# Antibody loops against a blue light sensor protein

The target is a blue light sensor protein from the Telluria group, or possibly one domain of it: MSINQLVYVSQAVRKMSVDDLRDIHAQARSNNELVDVTGSLFYNGGWFLQVLEGPAPTLSKLYQKIERDPRHKNSRVLYNEPASFRTFPRWNMNMTNLDERQADKYDELVEVMEAVRANRKIGSASPAVTLLKIFKG

The starting antibody Fv has these heavy and light chains: VH: DVQLQESGPSLVKPSQTLSLTCSVTGDSVSNQGWSWIRKFPGNRLEYMGYVNGLGDTEYNPSLKSRISITRDTSKNQYYLDLNSVTTEDTATYYCANLQLDYWGQGTLVTVSA VL: DIVLTQSPATLSVTPGNSVSLSCRASQSVRNFLHWYQQKSHESPRLLIKAASVLESGIPSRFSGSGSGTDFTLSINSVETEDFGMYFCQQLLEPPDTFGGGTKLEIK

Structure prediction before any mutation:
Amino acid sequence: MSINQLVYVSQAVRKMSVDDLRDIHAQARSNNELVDVTGSLFYNGGWFLQVLEGPAPTLSKLYQKIERDPRHKNSRVLYNEPASFRTFPRWNMNMTNLDERQADKYDELVEVMEAVRANRKIGSASPAVTLLKIFKG
Amino acid sequence: DVQLQESGPSLVKPSQTLSLTCSVTGDSVSNQGWSWIRKFPGNRLEYMGYVNGLGDTEYNPSLKSRISITRDTSKNQYYLDLNSVTTEDTATYYCANLQLDYWGQGTLVTVSA
Amino acid sequence: DIVLTQSPATLSVTPGNSVSLSCRASQSVRNFLHWYQQKSHESPRLLIKAASVLESGIPSRFSGSGSGTDFTLSINSVETEDFGMYFCQQLLEPPDTFGGGTKLEIK
């Protein structure tokens, strides 16, 4: 079964509540168009970073809906590659607000978010690759 | 800041293809989505479609058989082609980013025999 | 297509007074609605995002409210620079559509 992993970044237009974040993803998940999609959403300091995993045509349609949501702006794709496995197989549209987390793994994710905002690599790797490695194992 | 500039003909004959260019500065054309919008005489605005950072397009169904939006990342430009124009296509054409917070100045295109 | 009906078509106002412009959608667009200003010989200018979020650089006398089908753009104490056309736009259901506009003019 062929899937892609798509990682994108965007900026929130205002400070987001939990309900606001839920609404963004509920719109993206409408109807049967999201069958077979997994992933996770991270929020830190006015920025979103999201991983979407699923069949490439499904992700393309979903990203078109996501990028048009007026509650964020400047959406750009950081990574879009085929994969043989899912990094977030058991959670569909998981949400993590990094402003409120203190675990060591979340310290690494905050660093990823800072690199994304600065448009910089982490060592020799892109922030998207670094993100996926954090949750791989 | 992003800046956009339309260029192309101001006069096109019926049945021809209207071709416009939008030149983008201040961001890479591959980093976000880019739109075409037109304003008809009488102040009616129409969203024509867009191309996103993945190269995927979405077009207004009323134009779907006639419209093509493409991009050239090496020139940092994106394009509108509208086939088989009629006088009903006379409008001011704007390029803009997907969020419509950056617009070009607009270019009037008249379709006339 | 979702139809956006703006009213009134023309609104005459004396500078210093406050006004409200209406936009009604033919079906719910939730809060997926933007407001634009367009003055003569200029490109549209984004004022309000997502029904109520003021765009950076827009004066605080502008505000937006509403959700679902009924939306309002309010201008508190209109200034002479505010005269022009105002458009609403929905972006929930493709294709995006715009309202027919309200012309704000000096009384």

The target site combines a helical face bearing Ser60, Tyr63, Gln64, Glu67 and Arg68, a loop from Asp69 to Ser75, and a strand carrying Arg76 and Val77. Numbering runs sequentially along each chain, without an antibody scheme. All structures and binding outcomes here are computed, not measured.

Each candidate is built on the incumbent, the best design so far, and compared with it. The starting Fv holds that role first, although it cannot be placed reliably on the target.

## Across the heavy and light loops

There is reason to expect that light N31M weakens binding. A short CDR-L1 amide becomes a flexible hydrophobic chain, but neither version docks convincingly, so contacts cannot explain the loss.

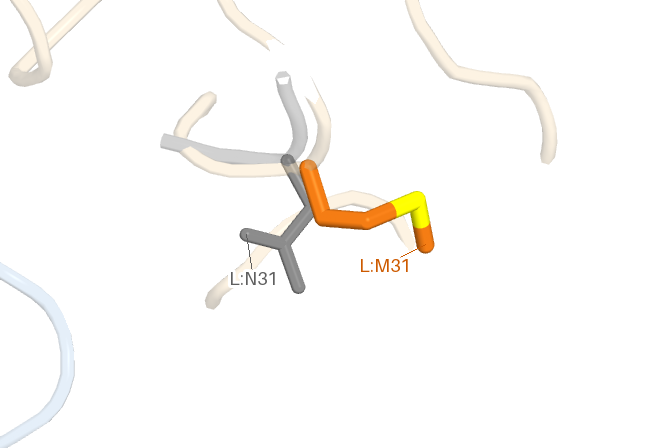
Light N31M, with the old binder laid onto the new pose, old side chain gray and new orange; target residues, blue in these close-ups, are too distant to appear. These views use one predicted model apiece and draw its polar contacts as dashes; a bond that most other predictions lack is treated as absent in the text.

The heavy L98V mutant should bind less avidly than the incumbent. Valine keeps this CDR-H3 position hydrophobic while shortening its reach, and the docking stays uncertain.

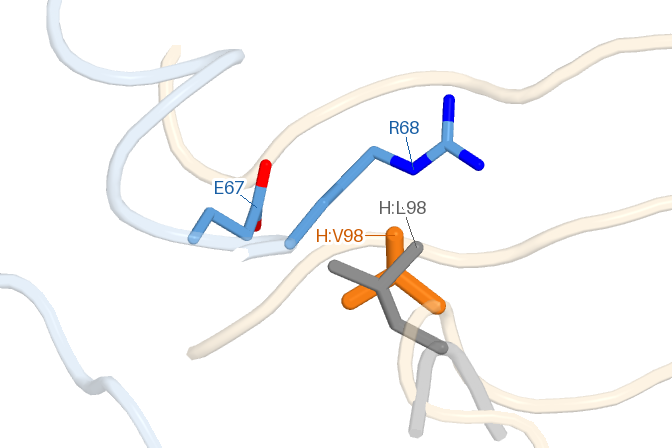
Heavy L98V with target Glu67 and Arg68.

In the heavy Y50L + heavy E58R + light L92Y variant, predicted binding is weaker. CDR-H2 loses a phenolic ring and has a charge reversed, while CDR-L3 gains a ring. No dependable interface emerges, and the mutations' effects cannot be separated here.

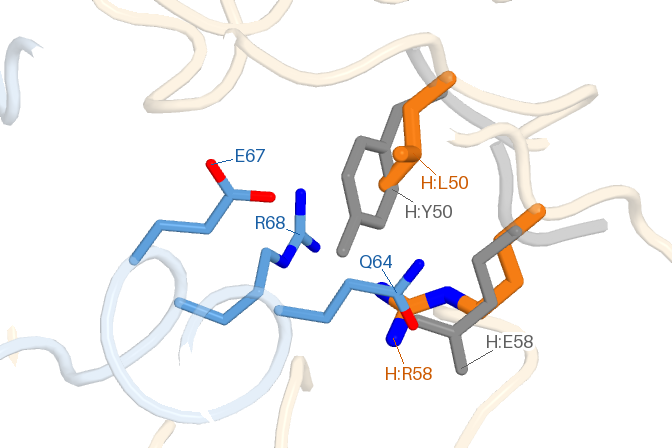
Heavy Y50L + heavy E58R with target Gln64, Glu67 and Arg68.

We can expect light R30E to weaken binding. It turns a positive CDR-L1 charge negative, but with the Fv's position unsettled, I cannot point to a broken salt bridge or a new repulsion.

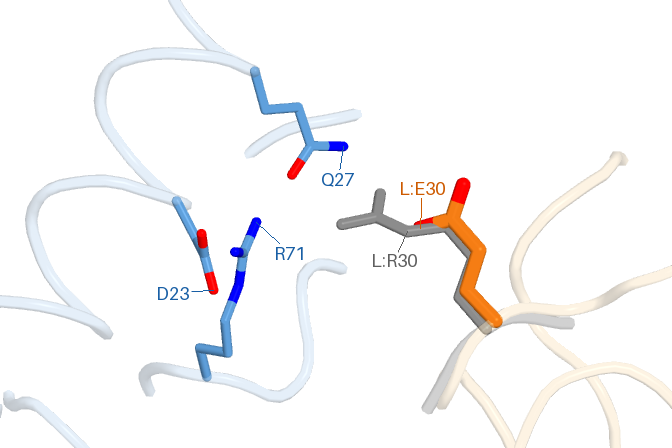
Light R30E with target Asp23, Gln27 and Arg71.

The heavy E58D + light N31H + light A50K mutant should hold the target less tightly. It shortens a CDR-H2 acid, puts an imidazole in CDR-L1 and adds a long cation to CDR-L2. None has an identifiable partner on the target.

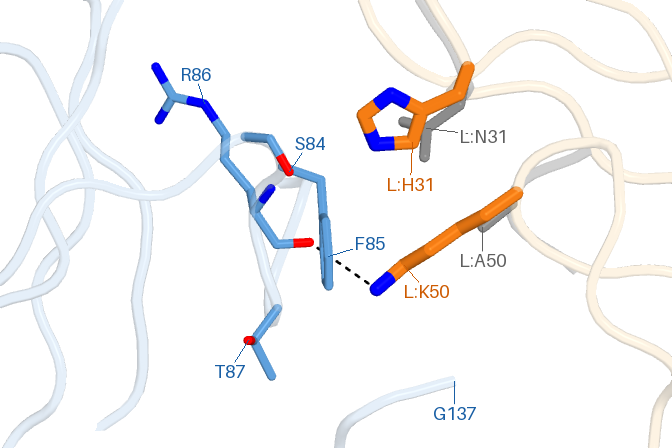
Light A50K + light N31H, with the old binder laid onto the new pose, near target Ser84, Phe85, Arg86, Thr87 and Gly137.

## The first and second heavy loops

With heavy Q32Y + heavy L54F + light L92I, the modelled association is weaker. Rings in CDR-H1 and CDR-H2 offer more surface to bury, and the CDR-L3 change moves a branch nearer the backbone. The added bulk yields no credible binding mode.

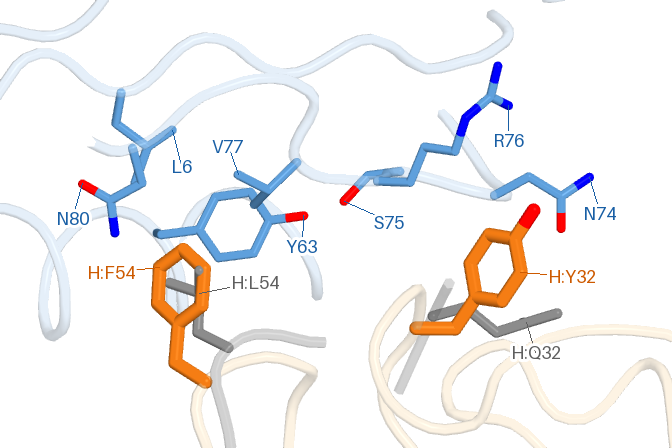
Heavy L54F + heavy Q32Y with target Leu6, Tyr63, Asn74, Ser75, Arg76, Val77 and Asn80.

Heavy N52L is expected to make binding weaker. Leucine is close to asparagine in size, but its side chain cannot form hydrogen bonds. That may matter in CDR-H2, although neither model is secure enough to show it.

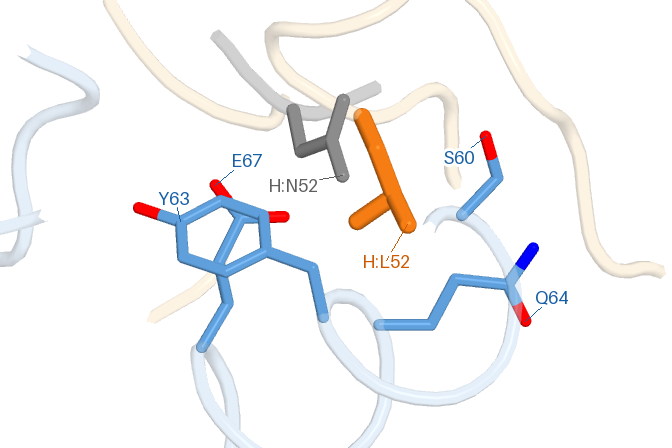
Heavy N52L with target Ser60, Tyr63, Gln64 and Glu67.

## The light-chain loops

The light F32P mutant should bind less avidly. Proline removes an aromatic face from CDR-L1 and constrains the backbone; the uncertain docking cannot tell us which matters.

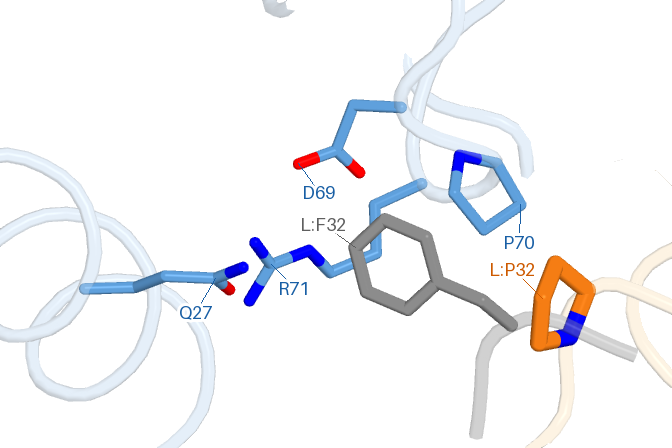
Light F32P with target Gln27, Asp69, Pro70 and Arg71.

In the light R30Y + light F32Y + light H34F variant, computed binding is weaker. CDR-L1 becomes more aromatic and loses a positive charge, yet the Fv still finds no definite seat.

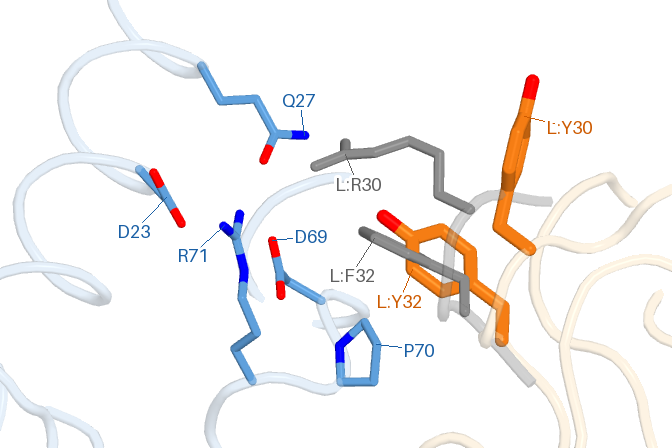
Light F32Y + light R30Y with target Asp23, Gln27, Asp69, Pro70 and Arg71.

There is reason to expect weaker binding from light F32S. Serine leaves only a small polar group where the ring was. Taken with the other substitutions here, this suggests that phenylalanine suits the position, though no reliable contacts support the inference.

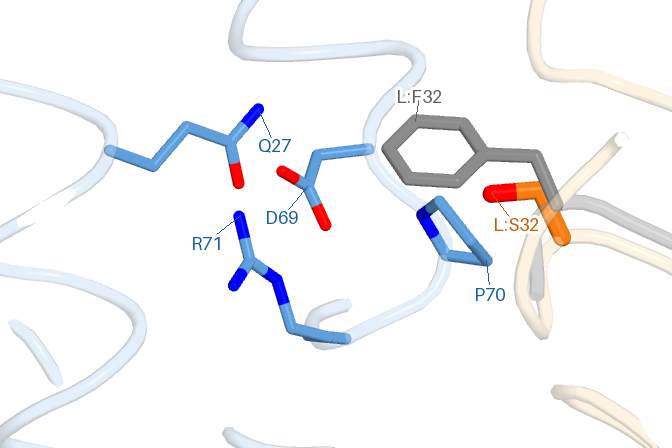
Light F32S with target Gln27, Asp69, Pro70 and Arg71.

The light L91Y mutant should grip the target less well than the incumbent. CDR-L3 gains a larger, hydroxyl-bearing side chain, and the complex remains too ill-defined to explain the result.

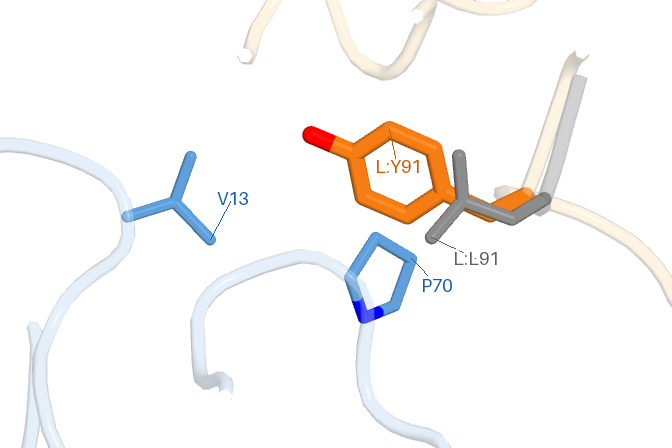
Light L91Y, with the old binder laid onto the new pose, near target Val13 and Pro70.

## The second and third heavy loops

In the heavy L54K variant, the predicted interaction is weaker. A compact CDR-H2 hydrophobe gives way to a charge that would be costly to bury, though there is no trustworthy pose to confirm burial.

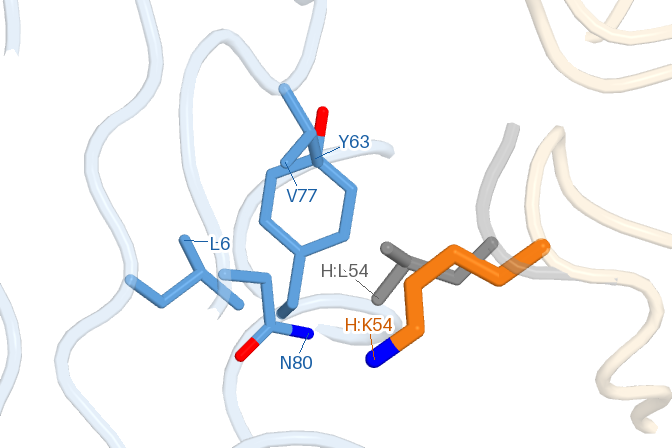
Heavy L54K with target Leu6, Tyr63, Val77 and Asn80.

Heavy Y50L on its own is expected to weaken binding. The docking is again unresolved, but losing this CDR-H2 ring and hydroxyl is evidently unfavorable without the mutations that accompanied it earlier.

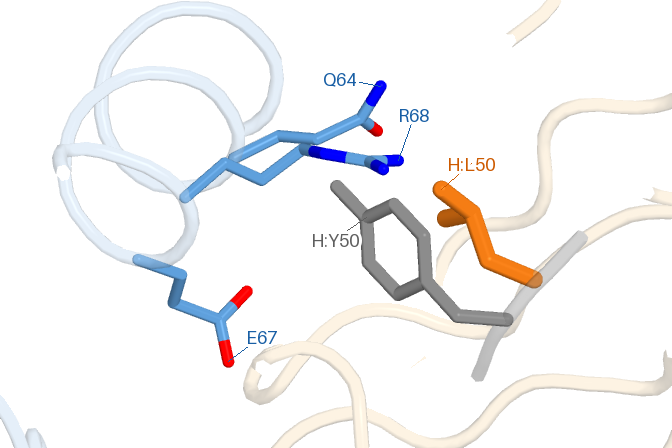
Heavy Y50L with target Gln64, Glu67 and Arg68.

The heavy L98E mutant should bind less avidly. It puts an acid in CDR-H3 and gains no convincing placement. Since valine also fares worse, leucine's reach and hydrophobicity may both count. The starting Fv remains the incumbent.

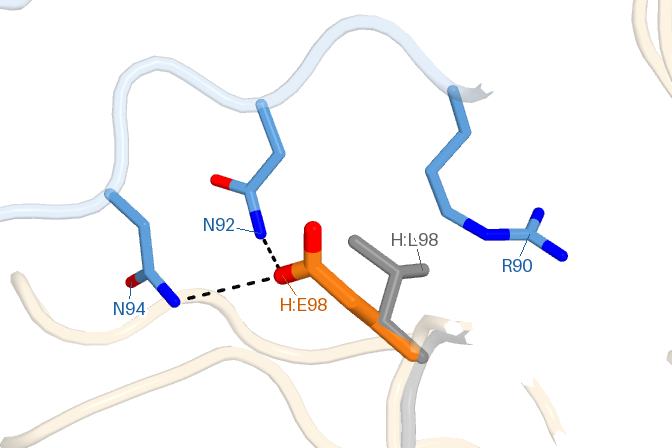
Heavy L98E, with the old binder laid onto the new pose, near target Arg90, Asn92 and Asn94.

## The first heavy loop and its surroundings

In the heavy N31F variant, predicted binding is far stronger, and it becomes the incumbent. Where asparagine had no assignable contacts, this CDR-H1 phenylalanine rests against target Val77, and the two residues hydrogen-bond backbone to backbone. Asparagine has the same backbone atoms, so I infer that the larger side chain helps seat the loop against the strand.

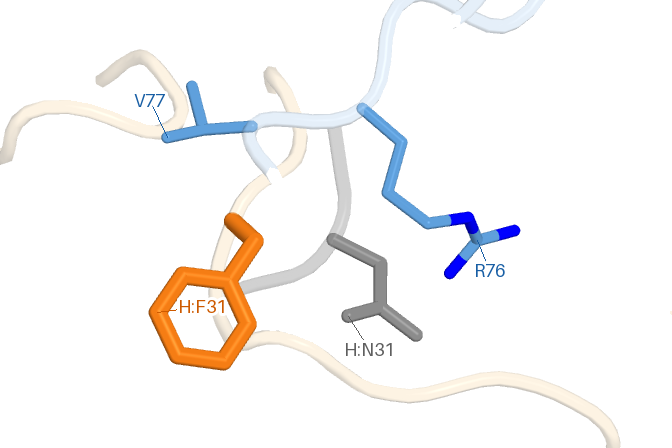
Heavy N31F with target Arg76 and Val77.

There is reason to expect that heavy Q32K + heavy D56I + light P94L strengthens binding, and all three are carried forward. The local contacts hardly explain it. Heavy Lys32 lies against target Arg76 as glutamine did, but brings like charges together. Heavy Ile56 gives up the aspartate's hydrogen bond to target Ser60 and only grazes it. Light Leu94, like the proline before it, just brushes target Arg68.

The gains appear elsewhere in CDR-H2: the heavy Gly53 backbone hydrogen-bonds to target Glu67, heavy Leu54 meets target Ser60, and heavy Glu58 hydrogen-bonds to target Gln64. The loop may have settled better against the helix, but no single mutation can take the credit.

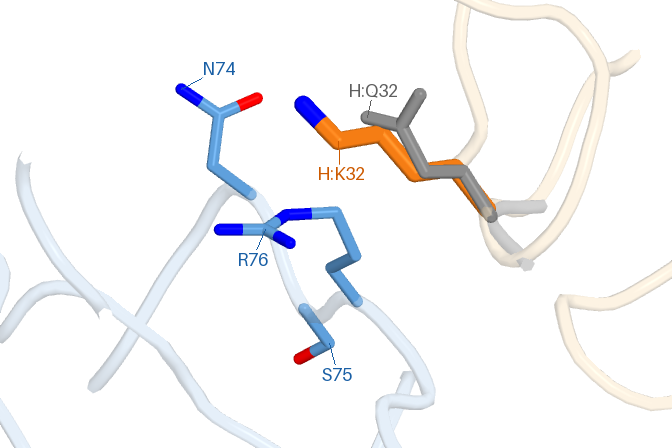
Heavy Q32K with target Asn74, Ser75 and Arg76.

The heavy F31Q mutant should bind more avidly than the incumbent, and replaces it. Glutamine keeps the main-chain hydrogen bond to target Val77, leans on target Arg76 instead of Val77, and uses its amide to bond to the Val77 backbone. This apparently outweighs losing the bond between heavy Gly53 and target Glu67. Glutamine is a methylene longer than the original asparagine, so the position seems to reward reach first, then a polar tip suited to exposed backbone.

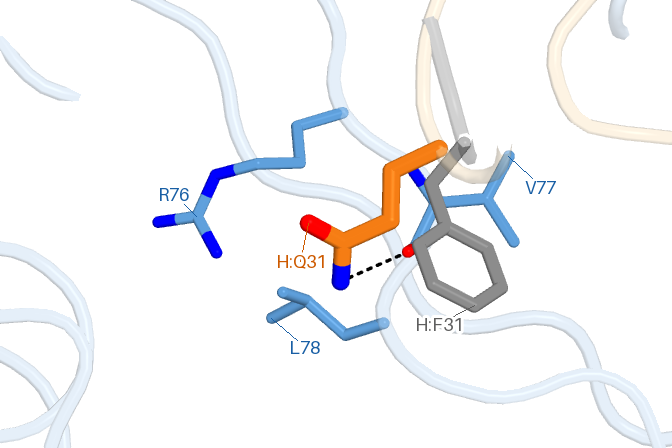
Heavy F31Q with target Arg76, Val77 and Leu78.

## What the site favors

The best design carries heavy N31Q + heavy Q32K + heavy D56I + light P94L. It has a confidently modelled interface and is predicted to bind far better than the start.

Its sequence is: VH: DVQLQESGPSLVKPSQTLSLTCSVTGDSVSQKGWSWIRKFPGNRLEYMGYVNGLGITEYNPSLKSRISITRDTSKNQYYLDLNSVTTEDTATYYCANLQLDYWGQGTLVTVSA VL: DIVLTQSPATLSVTPGNSVSLSCRASQSVRNFLHWYQQKSHESPRLLIKAASVLESGIPSRFSGSGSGTDFTLSINSVETEDFGMYFCQQLLELPDTFGGGTKLEIK

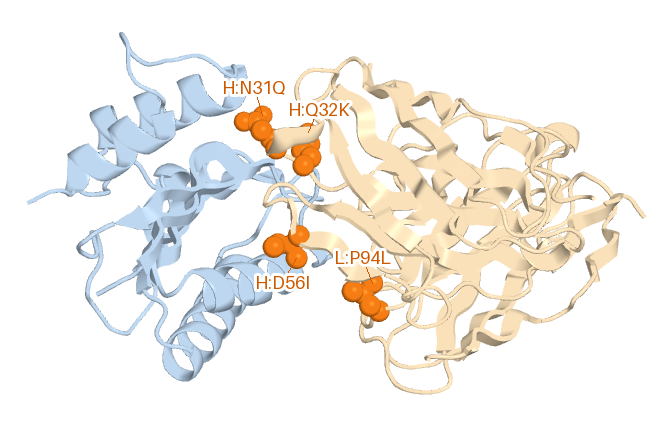
The whole final complex, target pale blue and binder pale orange, with side chains that differ from the start as orange spheres.

At the target strand, the predictions favor a long amide at heavy 31 to engage the Val77 backbone. Heavy Lys32 lies alongside target Arg76, though its own value is unproven. Heavy 54 suits a leucine, nestled among target Leu6, Ser60, Tyr63, Val77 and Asn80.

The helix and following loop favor polar partners. Heavy Tyr50 hydrogen-bonds to target Gln64, heavy Asn52 to target Glu67, and heavy Gln99 to the backbone of target Glu67, Asp69 and His72. Heavy Leu98 adds packing against that same glutamate. Target Arg68 takes a salt bridge from light Asp96, a hydrogen bond from the light Leu91 backbone and packing from light Leu94. Nearby, light Phe32 covers target Asp69 and Pro70, light Ala50 also meets Pro70, and light Val53 and framework Lys49 lean on target Val13.

The predictions argue against stripping hydrogen-bonding groups from heavy 50 or 52, putting charge at heavy 54 or 98, shortening heavy Leu98, removing the ring at light 32, or enlarging light Leu91. Those mutations were all judged before the Fv had a dependable pose, so their fit with the final contacts is suggestive only.